# Fitting an antibody to the SH2 domain of SHB

How can one binder satisfy charged side chains, small polar groups, exposed backbone and nonpolar patches at once? Each polar group it buries gives up water and needs a new partner, while nonpolar surfaces need a matching shape. This site on the SH2 domain of mouse SH2 domain-containing adapter protein B (SHB) poses that problem to an antibody Fv.

Target sequence: WYHGAISRSDAENLLRLCKECSYLVRNSQTSKHDYSLSLKSNQGFMHMKLAKTKEKYVLGQNSPPFDSVPEVIHYYTTRKLPIKGAEHLSLLYPV

Starting Fv: VH: EVQLVQSGAEVKKPGSSVKVSCKASGGSISLYGVSWVRQAPGQGLEWMGVIIPIFGILNYAQKFQGRVTITADESTSTAYMELSSLRSEDTAVYYCARDRLIDEENLELAYWGQGTLVTVSS VL: NFMLTQPHSVSESPGKTVTISCTRSSGGDGKIDVQWYQQRPGSAPTTVIYDNSKRPSGVPDRFSGSIDSSSNSASLTISGLKTEDEADYYCQSFDNSNYSVVFGGGTKLTVL

The predicted pose of the binder on its target:
């Protein structure tokens, strides 16, 4: 599910034919130490910040801090993403 | 197609406030970032702030912190920018602009409203 | 915090090629990543390039964008220059460190 230095447009192309809750992780286009999470929803593609802060990783504005990106992904395979109005979304299908 | 339609021009006195509206068509106002940008006569573009309701984001440029309020009303698909304590240097065209993508960490201003001239004169 | 620097003006003859530069200061993070906007007098800006090099539908292919990560810069190139291309051009990036949009100062393109 990790795609490195692909753009957000390239991420959308990879997700275009995928089902809802398909996702990938890529390098941030705007921060060299952060990552981005790209996912397919029925409302369109969504791109969330996966920030490294003080040796921890946080998804979006309100997630708990985690020790690694794989732990963030694992946590949200069974829990709803921290997005208002998108409570049915989780990280189900790695691309 | 996405269209952003703004409220009409306003003439204001110093010390008053102005509230500019931006009505979106062709998509939810809560999913996409809506920025406010102003342009004084003969000057460049100046970003004022952004709201992205789905991510719980509301952020203002430091220059406007304390004077600007940006809100969104999902039921009418309308964003608002209110600027208080107006001065003559606040005379500008005020634009709303919407992101192309639902993106928390990278803003592009893909769709622009027509602009609202706000004139502050005594 | 970074700034984007553009030349104040550029000029070139119809049918020729012009390049407008956009240089990010040393305060930026990650690879430079820009959008380009065209603004004709009395009109709102419109996007001519997004994601460094991609064109929105309806933008002619004579508009192209590129980046040079080694010089921390982006370029807008307009080939086959037409009088209708006379406008102000702005580059724009996002500053993740303070969650803000950054515009370049703008470049006035004159078609002689």
């Amino acid at each position: 599910w990790y795609h490195g230095a692909i753009s957000r447009s390239d991420a959308e192309n990879l997700l275009r034919l995928c089902k809802e809750c398909s996702y990938l992780v890529r390098n941030s286009q705007t921060s060299k130490h952060d990552y981005s999470l790209s996912l397919k929803s029925n409302q369109g593609f969504m791109h969330m910040k996966l920030a490294k802060t003080k040796e921890k990783y946080v998804l979006g504005q309100n997630s708990p801090p985690f020790d690694s990106v794989p732990e963030v992904i694992h946590y949200y395979t069974t829990r709803k993403l921290p997005i208002k109005g998108a409570e049915h979304l989780s990280l189900l299908y790695p691309v | 197609e996405v269209q952003l339609v703004q409220s009409g021009a306003e003439v204001k006195k110093p010390g008053s406030s102005v509230k500019v509206s931006c009505k979106a068509s062709g998509g939810s106002i809560s999913l996409y970032g809506v920025s406010w940008v102003r342009q004084a006569p003969g000057q460049g573009l100046e970003w004022m702030g952004v709201i992205i309701p789905i991510f719980g984001i509301l952020n203002y440029a430091q220059k406007f912190q304390g004077r600007v309020t940006i809100t969104a009303d999902e039921s009418t698909s309308t964003a608002y920018m209110e600027l208080s304590s107006l001065r003559s240097e606040d005379t500008a065209v005020y634009y709303c602009a919407r992101d192309r993508l639902i993106d928390e960490e990278n803003l592009e201003l893909a769709y622009w409203g027509q602009g609202t001239l706000v004139t502050v004169s005594s | 915090n970074f700034m984007l620097t553009q030349p104040h003006s550029v000029s070139e003859s119809p049918g020729k090629t012009v390049t407008i530069s956009c240089t990010r200061s040393s305060g930026g993070d990650g690879k430079i990543d820009v959008q380009w906007y065209q603004q004709r007098p009395g009109s709102a800006p419109t996007t001519v390039i997004y994601d460094n090099s991609k064109r929105p539908s309806g933008v002619p292919d004579r508009f192209s964008g590129s980046i040079d990560s080694s010089s921390n810069s982006a370029s807008l190139t307009i080939s086959g220059l037409k009088t209708e291309d006379e406008a102000d051009y702005y580059c724009q990036s996002f500053d993740n460190s303070n969650y803000s949009v950054v515009f370049g100062g703008g470049t006035k393109l004159t078609v002689l």

All structures and changes in binding described here are computational predictions, not measured results. Residues are numbered sequentially along each chain, without an antibody numbering scheme. Each design is compared with the parent sequence, the best one so far.

## 1. What does heavy-chain L101K do?

L101K ranks better and enters the parent sequence. Leucine lies against target R8, E12 and H47. Lysine gives up H47 but keeps the other two and forms a salt bridge with E12, which probably explains the gain. Target R8 also switches its salt bridge from heavy-chain E108 to light-chain D33.

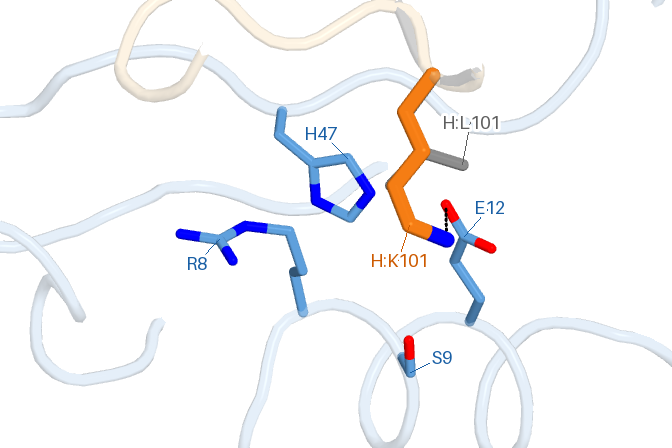
Heavy-chain L101K, with the old side chain gray, the new one orange and target R8, S9, E12 and H47 blue. Each close-up shows one of several predicted models, with close polar atoms joined by dashes; the discussion ignores those that don't recur across predictions.

## 2. How does light-chain F94Y fare?

The predicted effect is neutral, so the parent sequence stands. Phenylalanine rests on target T30, whereas tyrosine finds no lasting partner, suggesting that this contact contributes little.

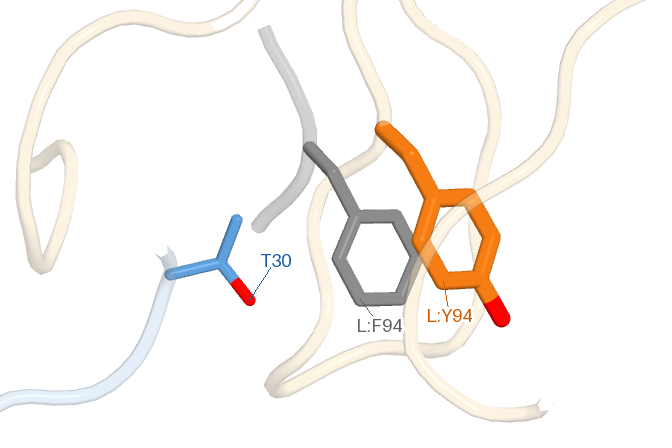
Light-chain F94Y beside target T30.

## 3. What follows from heavy-chain I57T/E104L/N106Y?

The calculation strongly disfavors this design, and it is dropped. L104 keeps the backbone hydrogen bond to target H47 and the packing against M48, but loses glutamate's contacts with K49, G60 and Q61. T57 also lets go of target Q61, while Y106 still meets target R8 and T30. Losing the polar contacts at 104 is a plausible cause, though the mutations are not separated.

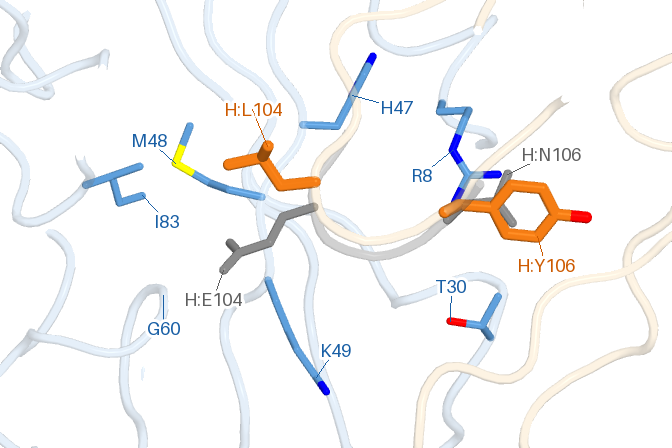
Heavy-chain E104L/N106Y with target R8, T30, H47, M48 and K49.

## 4. What about heavy-chain G56D/D99G with light-chain N96S?

The predicted effect is positive, and all three are carried forward. D56 adds a hydrogen bond to target N62, where glycine had no steady contact. S96, like asparagine, bonds to target T30 and K49, now reaching K49 through its own backbone. Heavy-chain position 99 has no steady target contact either way, and light-chain Y99 settles against target Q61. No single mutation can take the credit.

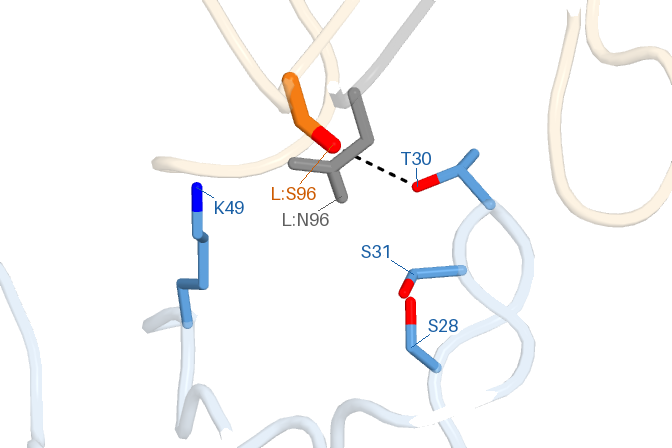
Light-chain N96S among target S28, T30, S31 and K49.

## 5. Where does heavy-chain I57T/I102W/N106I rank?

It ranks far worse and is set aside. W102 retains isoleucine's contacts and adds target F45, but I106 loses target R8, and position 57 remains marginal. Nearby, heavy-chain E105 gains a hydrogen bond to target T30 while losing S36 and K49. The new side chains may disturb how the CDR-H3 loop sits.

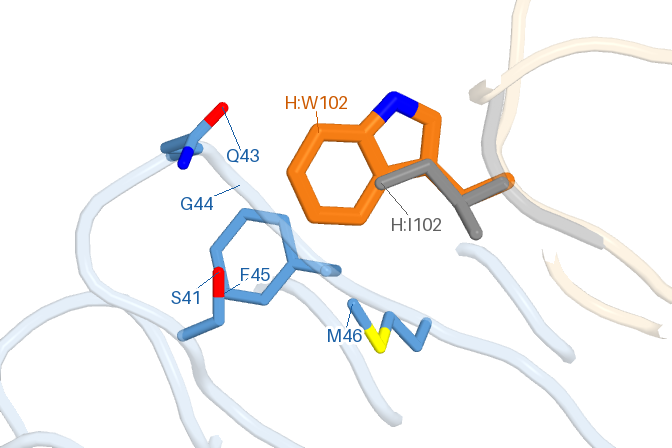
Heavy-chain I102W near target Q43, F45 and M46.

## 6. What happens with heavy-chain Y32N/F55N and light-chain G30T?

The predicted effect is strongly negative, and none is kept. In the parent sequence, F55 lies against target M48 and I83, while Y32 and G30 only graze the target. Removing that nonpolar packing may be responsible, but the variant cannot be placed reliably, so its contacts are unknown.

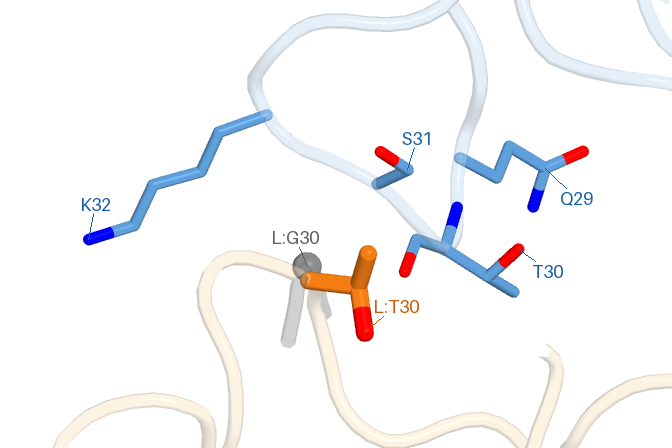
Light-chain G30T laid onto the parent's pose, with target Q29, T30, S31 and K32.

## 7. Does heavy-chain I54F change the ranking?

It ranks about the same, and isoleucine stays. Both residues contact target I83. Phenylalanine adds target M46 and A86 but loses the backbone hydrogen bond with K84, so gain and loss may cancel.

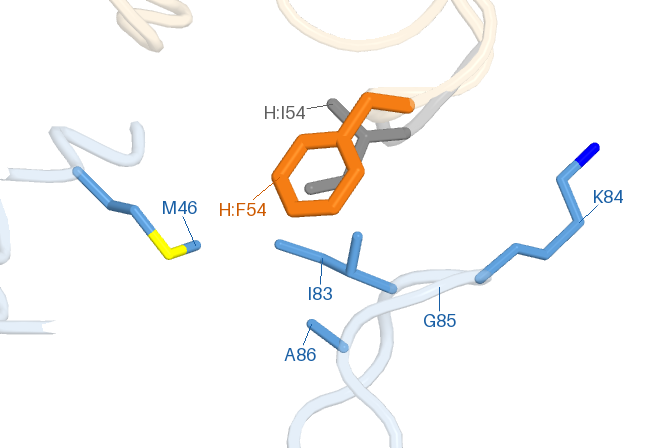
Heavy-chain I54F with target M46, I83, K84 and A86.

## 8. How do heavy-chain F55L/I102V and light-chain D51E fare?

The combination is disfavored by the calculation and is not retained. L55 leaves target M48 and I83, the shorter V102 loses target Q43, and E51 lacks aspartate's salt bridge with target R8. Each mutation preserves chemical class, yet each sheds a contact, suggesting that shape and reach matter too.

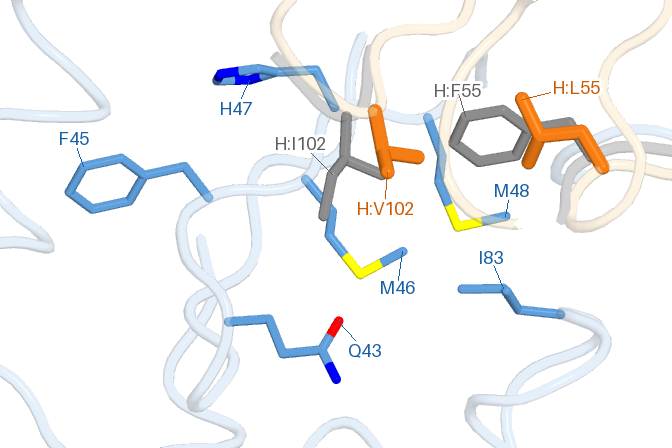
Heavy-chain F55L/I102V with target Q43, M46, H47, M48 and I83.

## 9. What comes of heavy-chain F55Q with light-chain S97Y?

This design ranks far worse, leaving the parent sequence unchanged. Q55 exchanges packing against target M48 and I83 for a hydrogen bond to the K49 backbone, and Y97 loses serine's faint contact with target K49. The binder shifts, breaking hydrogen bonds to target K84 and N62 and bringing heavy-chain K101 near the like charge of target R8. A polar amide seems a poor substitute for the ring.

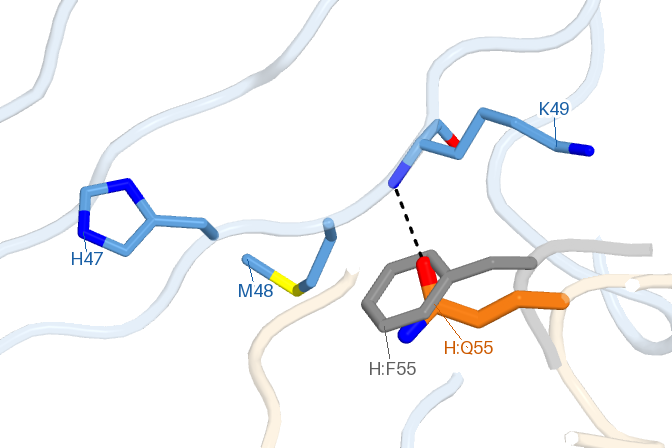
Heavy-chain F55Q with target H47, M48 and K49, the old binder laid onto the new pose.

## 10. What is the effect of light-chain D33I/D51Y?

The pair is favored by the calculation and joins the parent sequence. Both aspartates give up salt bridges with target R8. Instead, I33 rests against target Q29 and Y51 against R8. Because heavy-chain D103 already pairs with that arginine, packing may be worth more here than additional salt bridges. Heavy-chain F55 and D56 also gain contact with target M46 and K84, respectively.

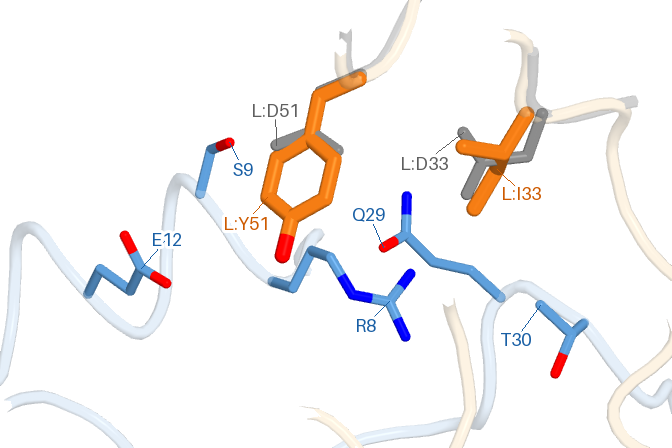
Light-chain D33I/D51Y with target R8, S9, E12, Q29 and T30.

## 11. How does heavy-chain I102W combine with light-chain S97N?

The predicted effect is large and negative, so both are dropped. W102 loses isoleucine's packing against target Q43 and M46 and its backbone pairing with H47. Its backbone now bonds to target R8 and its side chain to the H47 backbone. N97, like serine, makes only glancing contacts. Both tryptophan designs fare badly, hinting that it is too bulky, although neither tests it alone.

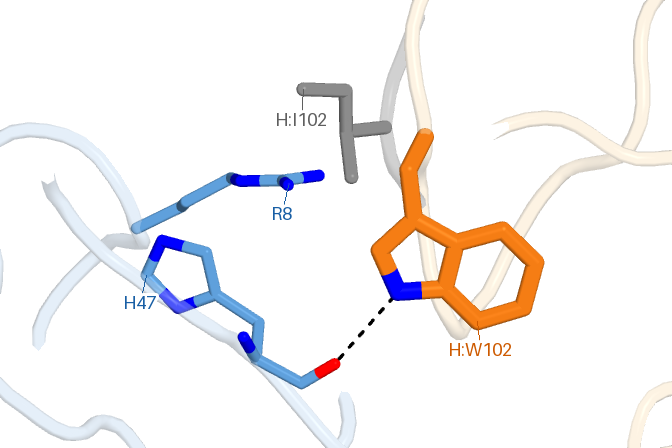
Heavy-chain I102W with target R8 and H47, the old binder laid onto the new pose.

## 12. What about heavy-chain I54Q with light-chain S96L?

The pair is strongly disfavored by the calculation and is discarded. I54 normally meets nonpolar target I83, and S96 hydrogen-bonds to target T30 and K49. Reversing the polarity at either position could hurt, but there is no trustworthy model of this complex to show how.

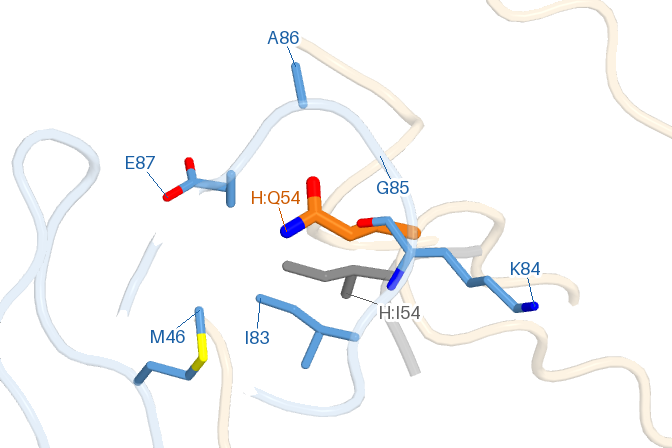
Heavy-chain I54Q laid onto the parent's pose, near target M46, I83 and K84.

## 13. What does heavy-chain E104N do?

E104N ranks far worse, so glutamate remains. Asparagine preserves the hydrogen bonds to the target H47 and K49 backbones but no longer packs against K49. Neighboring heavy-chain E105 loses its bond to target S28, though it gains a salt bridge with R26. The E104L design shares both losses, suggesting that glutamate's length and charge help seat the loop.

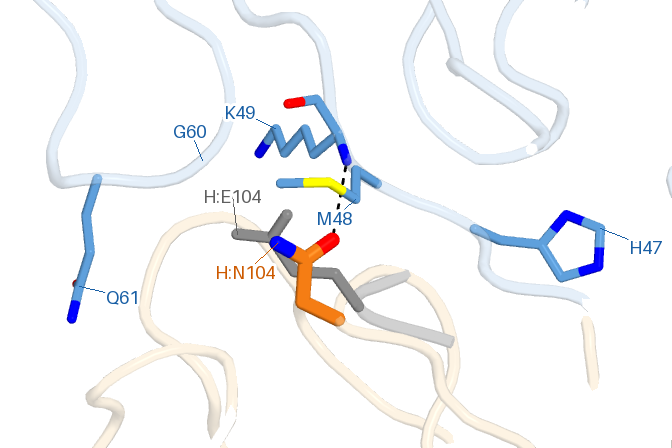
Heavy-chain E104N with target H47, M48, K49, G60 and Q61.

## 14. Where does light-chain Y99H rank?

It ranks about level with the parent sequence, which keeps tyrosine. Histidine only brushes target Q61, where tyrosine packs. Heavy-chain I57 and E104 pick up contacts with that glutamine, perhaps compensating.

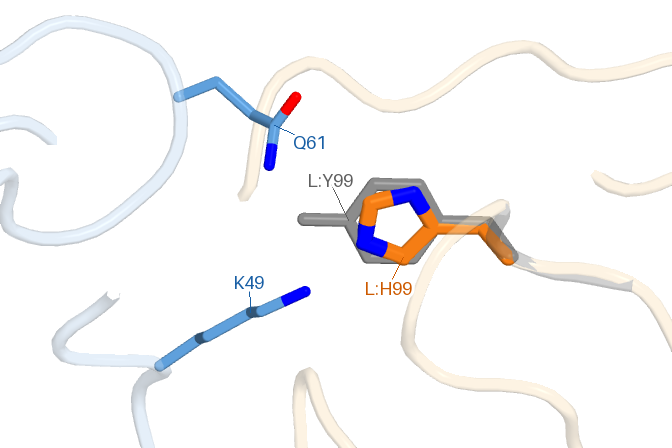
Light-chain Y99H beside target K49 and Q61.

## 15. What follows from heavy-chain D56S with light-chain K54N?

The calculation shows no clear preference, and neither is adopted. S56 keeps the hydrogen bond to target N62 while losing Q61 and K84, and N54 gives up only a faint touch on target S9. A hydrogen-bonding group at 56 may therefore suffice without a charge.

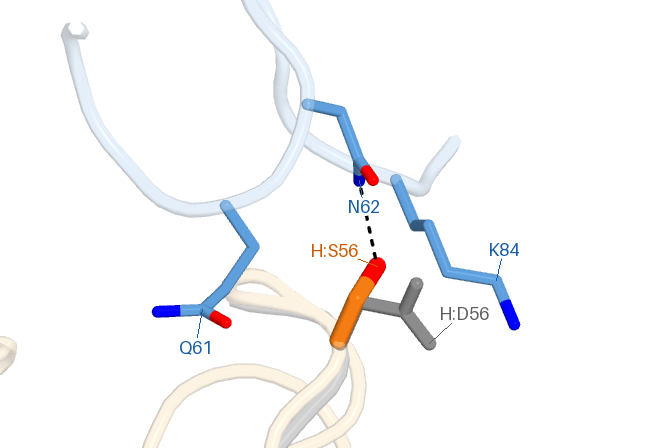
Heavy-chain D56S with target Q61, N62 and K84.

## 16. How does light-chain Y51E compare?

The predicted effect is negligible, and tyrosine stays. Glutamate also lies against target R8 and adds a hydrogen bond to S9, so an aromatic ring appears unnecessary here.

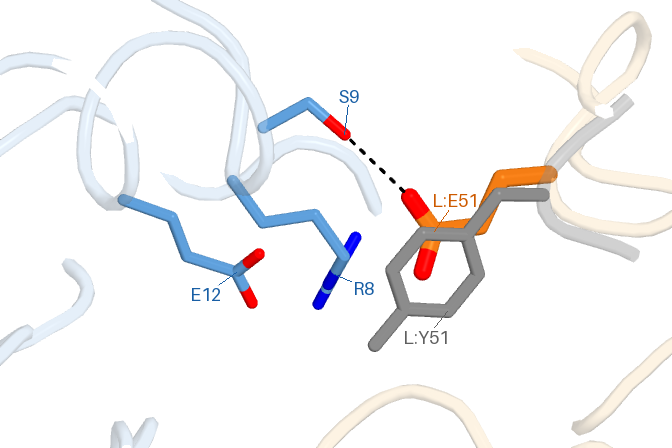
Light-chain Y51E near target R8, S9 and E12.

## 17. What happens with heavy-chain G33A and light-chain Y51D?

This design ranks worse and is not kept. D51 loses tyrosine's packing against target R8 and merely skims S9 and Q29. Heavy-chain position 33 has no steady target contact before or after, while heavy-chain F55 loses target M46. Aspartate may be too short in this setting, but an indirect effect of alanine cannot be excluded.

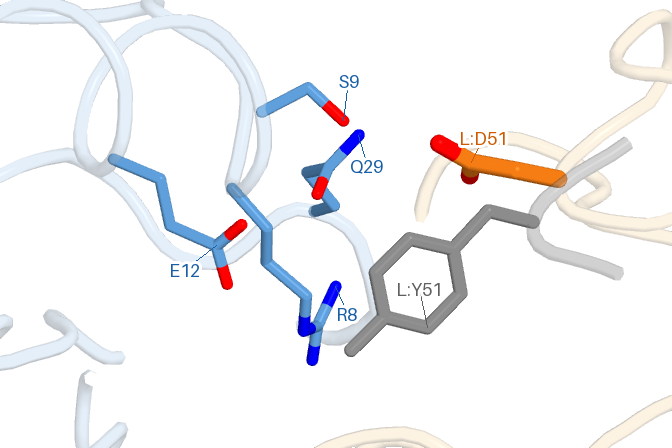
Light-chain Y51D with target R8, S9, E12 and Q29.

## What does this target want from a binder?

Design 10 is the overall best and ranks far better than the start. It carries heavy-chain G56D/D99G/L101K and light-chain D33I/D51Y/N96S, and its interface is predicted with confidence.

Final Fv: VH: EVQLVQSGAEVKKPGSSVKVSCKASGGSISLYGVSWVRQAPGQGLEWMGVIIPIFDILNYAQKFQGRVTITADESTSTAYMELSSLRSEDTAVYYCARGRKIDEENLELAYWGQGTLVTVSS VL: NFMLTQPHSVSESPGKTVTISCTRSSGGDGKIIVQWYQQRPGSAPTTVIYYNSKRPSGVPDRFSGSIDSSSNSASLTISGLKTEDEADYYCQSFDSSNYSVVFGGGTKLTVL

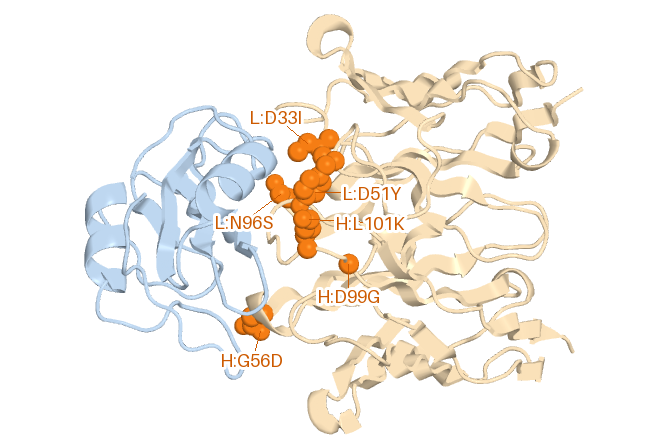
The whole final complex, with the target pale blue, the binder pale orange and side chains that differ from the start as orange spheres.

The predictions favor a CDR-H3 loop that pairs its backbone with target H47. On the heavy chain, they prefer isoleucine at 102 against target Q43 and M46, glutamate at 104 along target K49, and lysine at 101 opposite target E12. Heavy-chain D103 pairs with target R8, and heavy-chain E105 bonds to target S28, T30 and S36, though neither is varied here.

The nonpolar patch of target M46, M48 and I83 appears best served by heavy-chain F55, with isoleucine or phenylalanine at 54. Small hydrogen-bonding residues suit heavy-chain 56 and light-chain 96. Alongside light-chain I33, either tyrosine or glutamate at light-chain 51 can cover target R8.

The calculations argue most directly against replacing heavy-chain E104. Designs with several mutations also caution against polar residues at heavy-chain 54 and 55, tryptophan at 102, and smaller side chains that give up the nonpolar packing.